# Side-chain recognition between a minibinder and a fungal cell wall protein

The target is an antigenic cell wall galactomannoprotein from Sordariomycetes, possibly a single domain of it: MKLSTLLPVLPLLLSPTLATTTDQPTIVSALTTVNETTTKLGTSVLTWHGGILGTVPILAESTALLIQVKQGTDAASASDPLDVPGTLAVATATGALVKSVNATLGAIVDAKGKFDRLLLSPLIAVNLGLQRRATAEMSEAVIGKVPEQLRELARGLVAPIDQSFGVAVEAYRLL

The starting design is a helical minibinder of 63 residues: MSRIERYRARFAEAARQGDDALIAFFREKLDDLDRRPDADSPEYRAVKDFIRQMIEALRERRQ

Predicted starting complex, target first:
């Protein structure tokens, strides 16, 4: 057997295993998944005529969104600190998400009368609060991975998301 | 005061009292939905399941 010839190679083959990749999704992929579900939710609300049947996709996509935001917090928490290229990739994905969140929350505000007529608007109001809190937690986890000197810029980038949630929560709280 | 306005007022009061009152408010909604003739339709089952998920989320928030 030629084991002695292969022994110098084995340490080289084993060394890469100490730099193993994580099984967690990337922050960018988590933001992309949240963006896709946010867009689907927005479409479901915009095409909804106000009947109980049309609430089924809305409620299903709201549930999926909450789960995916919490998974995004886990992904951010497990991530290595971001370098500058990684921070720019996250900022780009965040900017796209801001647009989708603003559009979808606008659609949900506009649909309040439809939810009111089904006596479901308190359900939506509570869900908006849960989504807002989960989104704030994900934002804090992501910002914690941004280089310290860029964190205030990152907070400025995500601020419109919480502002849009605030508008929607208030719209559903008013009598 | 309309039926919708009274329902929203009851929600607003439950929200001011806290999560236990909100849970009770949503349990009453489940009971109302269970009294419907179409309570077992797929769409009303989906609404009830979503309400149950939100009740559970409110319980977890208290922990």

The site is largely helical and hydrophobic. Binder helix 3 lies along target I52, L53, V56, L59 and T63 and reaches L123, V126 and L130, while helices 1 and 2 meet the surface around target P122. All structures and outcomes here come from computation, not measurement, and real binding may differ. Each candidate adds one mutation to the best design so far, the incumbent.

## 1. V47I

The binder with V47I should bind less avidly than the incumbent. In helix 3, valine rests on target L59, and isoleucine also reaches I52 and L120. Binder A12 picks up target L175, but I4 leaves target D116 and R117, and F25 leaves target P122. The extra bulk may shift how the whole binder sits.

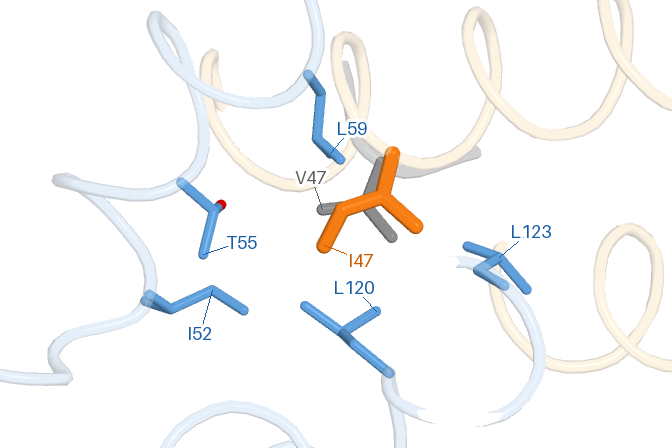
V47I, with the old side chain in gray, the new one in orange and target I52, L59 and L120 in blue. Only one of the repeated predictions is pictured each time, with dashes for its possible hydrogen bonds; only those that persist from model to model count as bonds in the text.

## 2. L58V

Predicted affinity with L58V is diminished. Leucine in helix 3 lies against target V126, which valine only grazes, and binder V47 loses target L59. The shorter side chain probably underfills this hydrophobic spot.

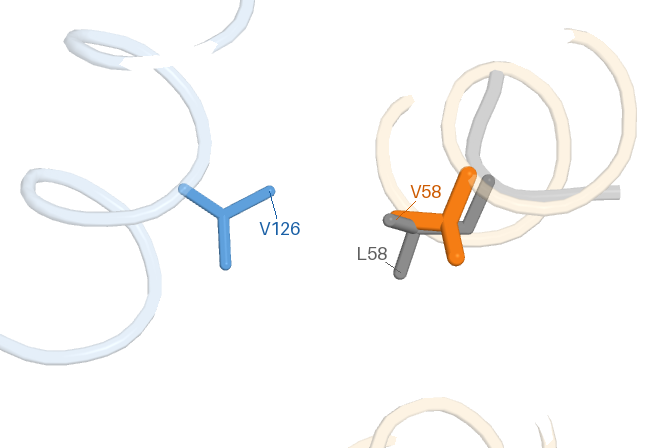
L58V beside target V126.

## 3. I4Y

Modelling I4Y gives impaired binding. Isoleucine in helix 1 contacts target D116, R117 and L119. Tyrosine gives up R117 and hydrogen bonds to D116, while binder R8 loses its salt bridge to that aspartate. The new bond apparently does not repay the disturbance.

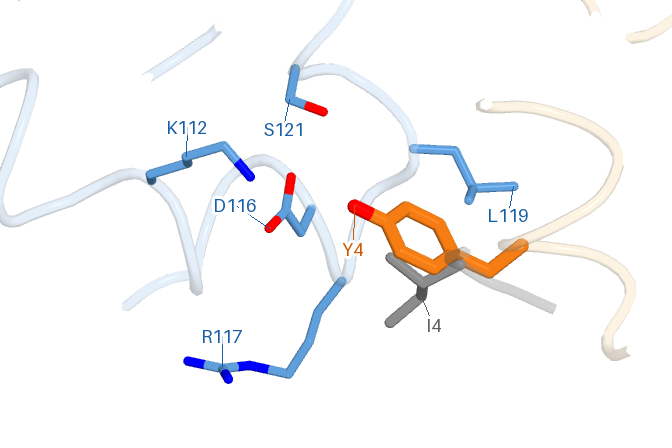
I4Y with target D116, R117 and L119.

## 4. E43D

E43D alters helix 3, and the predicted grip loosens greatly. Glutamate lies against target I52 and L53; with aspartate, no reliable bound arrangement emerges. One possibility is that a charge on so short a side chain cannot escape the hydrophobic patch into water.

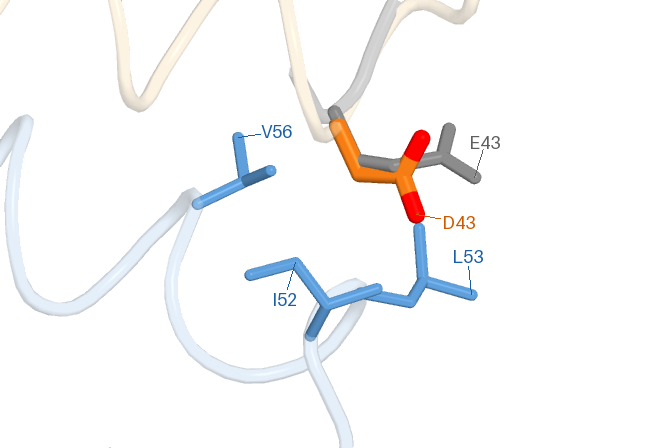
E43D near target I52, L53 and V56.

## 5. Y44M

With Y44M in place, expected binding falls sharply. Tyrosine in helix 3 covers target I52, whereas the methionine candidate cannot be placed on the target with confidence. The rigid ring may give support that a flexible chain lacks, though there are no new contacts to confirm this.

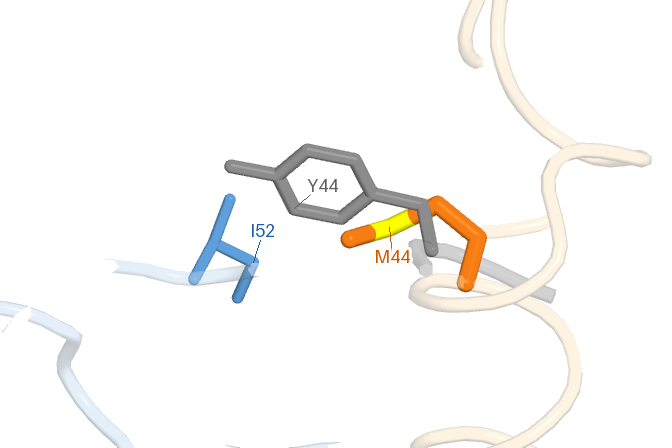
Y44M beside target I52.

## 6. A9P

The A9P binder should hold the target far less avidly. Alanine has no stable target contact, yet proline leaves the binding mode uncertain. Proline lacks a backbone amide hydrogen and probably distorts helix 1.

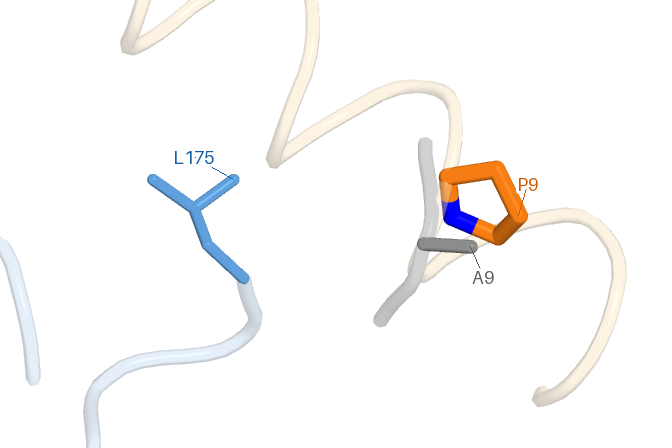
A9P with target L175.

## 7. R61Q

Predicted affinity with R61Q is greatly improved. Near the end of helix 3, arginine merely brushes target L130. Glutamine lies against target R133 and hydrogen bonds to it, plausibly replacing repulsion between positive charges with a compatible polar pairing. This candidate becomes the incumbent.

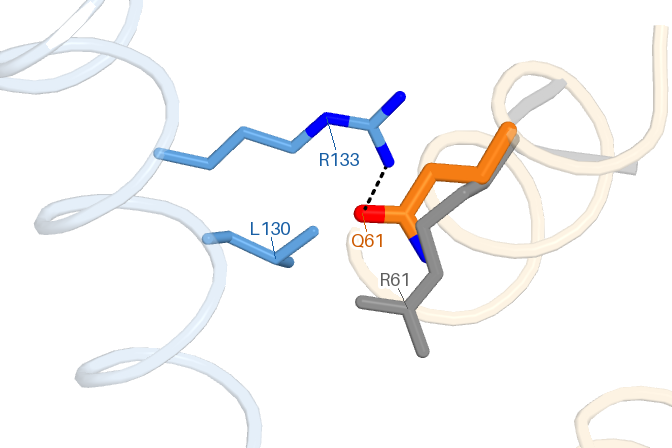
R61Q with target L130 and R133.

## 8. K29Y

For K29Y, the computed result is severely impaired binding. Lysine in helix 2 skims target L118 and L119. Tyrosine settles against L119 and hydrogen bonds to its backbone, but binder Y7 loses target P122. The ring may crowd its neighbours, although these contacts hardly explain so large an effect.

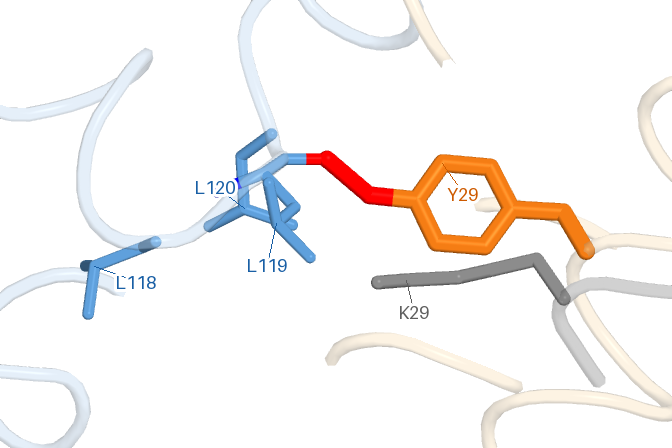
K29Y beside target L118, L119 and L120.

## 9. R3Y

R3Y changes the start of helix 1 and loosens the modelled grip. Both side chains contact target L119, but with tyrosine, binder I4 loses target R117. A long, flexible side chain may fit this edge better than a ring.

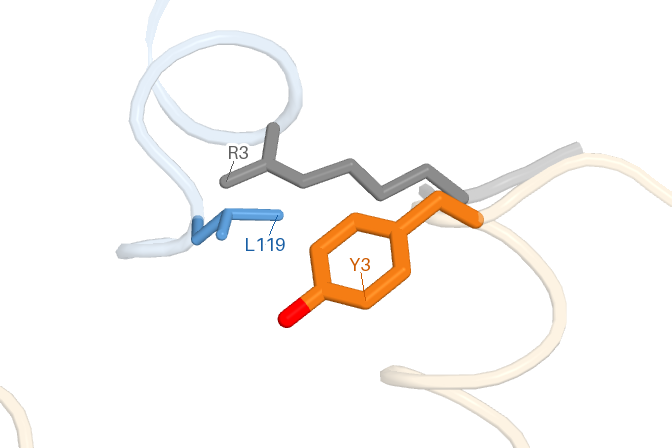
R3Y against target L119.

## 10. Q53F

With Q53F, predicted binding rises. Glutamine in helix 3 touches target T63 and hydrogen bonds to it. Phenylalanine gives up the bond but spreads across T63, L66 and I67, and binder L22 gains target V126. Covering this hydrophobic surface appears to be worth more than the polar link. The mutation joins R61Q in the incumbent.

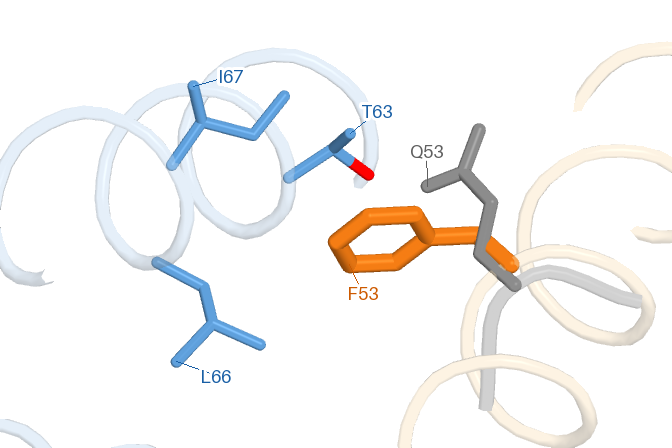
Q53F with target T63, L66 and I67.

## 11. A57E

The binder with A57E should bind about as avidly as the incumbent. Glutamate in helix 3 keeps alanine's contact with target L130, adds L66 and forms a salt bridge with K70. The cost of drawing a charge partly out of water may cancel the gain. Alanine stays.

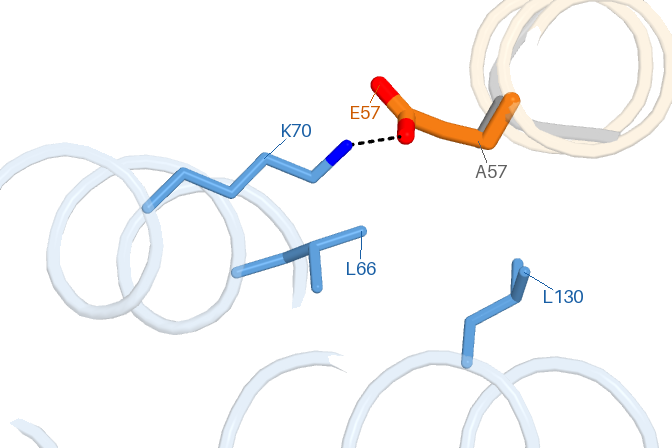
A57E among target L66, K70 and L130.

## 12. F26M

Affinity is predicted to be roughly retained with F26M. Methionine in helix 2 keeps phenylalanine's contacts with target L123 and V126 but not P122. Binder D19 gains a salt bridge with target R133, while binder I4, R8 and L22 lose their links to target R117, L174 and V126, respectively. The changes seem to balance, and phenylalanine stays.

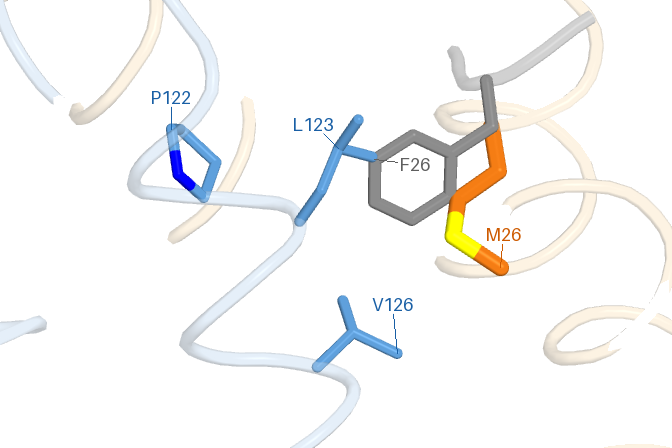
F26M with target P122, L123 and V126.

## 13. R3S

The model gives impaired binding for R3S. Serine does not maintain arginine's contact with target L119. Binder I4 also leaves target D116 and R117, and R8 loses its hydrogen bond to the backbone of target L174. Together with R3Y, this suggests that arginine's reach and flexibility help seat helix 1.

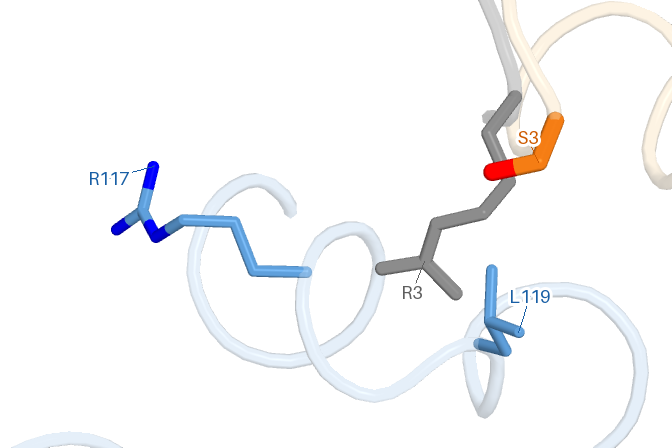
R3S near target R117 and L119.

## 14. E43S

E43S leaves the predicted grip much as it was. Serine in helix 3 keeps target I52 and lets go of L53. Glutamate's length and charge thus seem dispensable, which supports the inference that aspartate suffers from where it places its charge. The incumbent keeps glutamate.

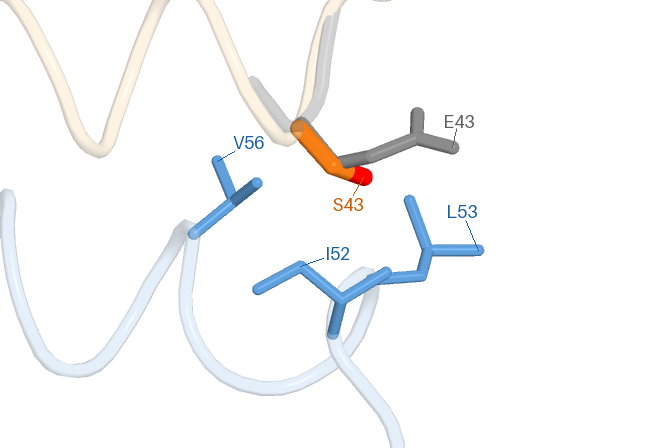
E43S near target I52, L53 and V56.

## 15. R8H

With R8H in place, computed binding rises. In the incumbent, this helix 1 arginine contacts target L175 and hydrogen bonds to the backbone of Y172 and L174, but sits near the like charge of target K112. Histidine instead nestles against target D116, P122 and L174. Binder F11 gains target L174, while F25 loses target P122. A compact, mostly neutral ring probably eases repulsion and fits more closely. The mutation is carried forward.

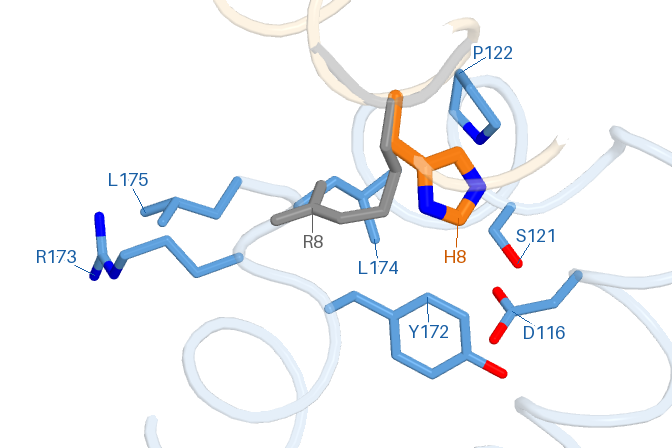
R8H with target D116, P122, Y172, L174 and L175.

## 16. A12P

The binder with A12P should bind far less avidly. Alanine in helix 1 grazes target L174, whereas proline meets L175. Binder F25 and V47 gain target P122 and L120, respectively, but I4 loses target D116 and R117, and H8 loses target L174. As at position 9, proline likely deforms the helix.

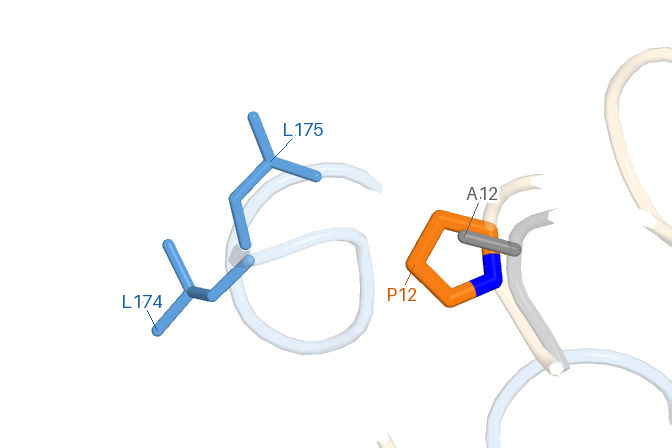
A12P beside target L174 and L175.

## What the target asks of a binder

The best design combines R61Q, Q53F and R8H. It has a confidently modelled interface and is predicted to bind far better than the starting design.

Its sequence is: MSRIERYHARFAEAARQGDDALIAFFREKLDDLDRRPDADSPEYRAVKDFIRFMIEALREQRQ

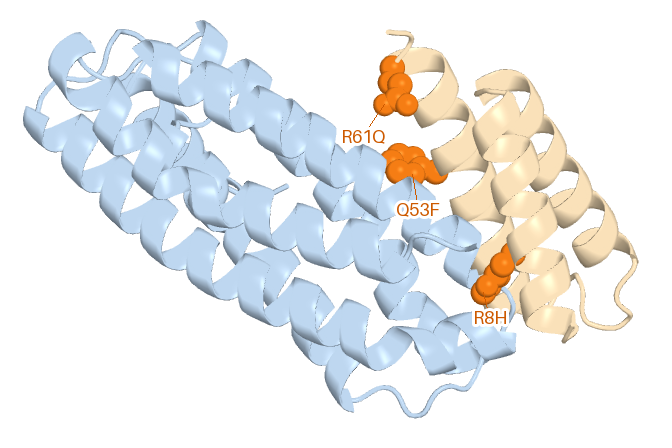
The final complex, with the target pale blue, the binder pale orange and the side chains that differ from the start as orange spheres.

The predictions favor a hydrophobic face fitted closely to the target. Binder Y7, F11, F26, F50, I51, M54 and L58 cover the region around target P122, L123 and V126. Of these, only two were varied: position 26 accepts methionine, and position 58 prefers leucine to valine. Along helix 3, the models favor tyrosine at 44 against target I52, valine at 47 against L59, and an aromatic ring at 53 over T63, L66 and I67.

Near the target's positive charges, they favor neutral side chains over arginine: glutamine at binder position 61 beside target R133, and histidine at 8 near target K112. Arginine remains preferred at 3, against target L119, as do isoleucine at 4 and lysine at 29. Position 43 tolerates glutamate or serine, and 57 alanine or glutamate.

The predictions argue against proline within helix 1, aspartate at 43, methionine at 44, serine at 3, and tyrosine at 3, 4 or 29. An added hydrogen bond or salt bridge does not by itself improve predicted binding, so each should be weighed against the packing it may disturb.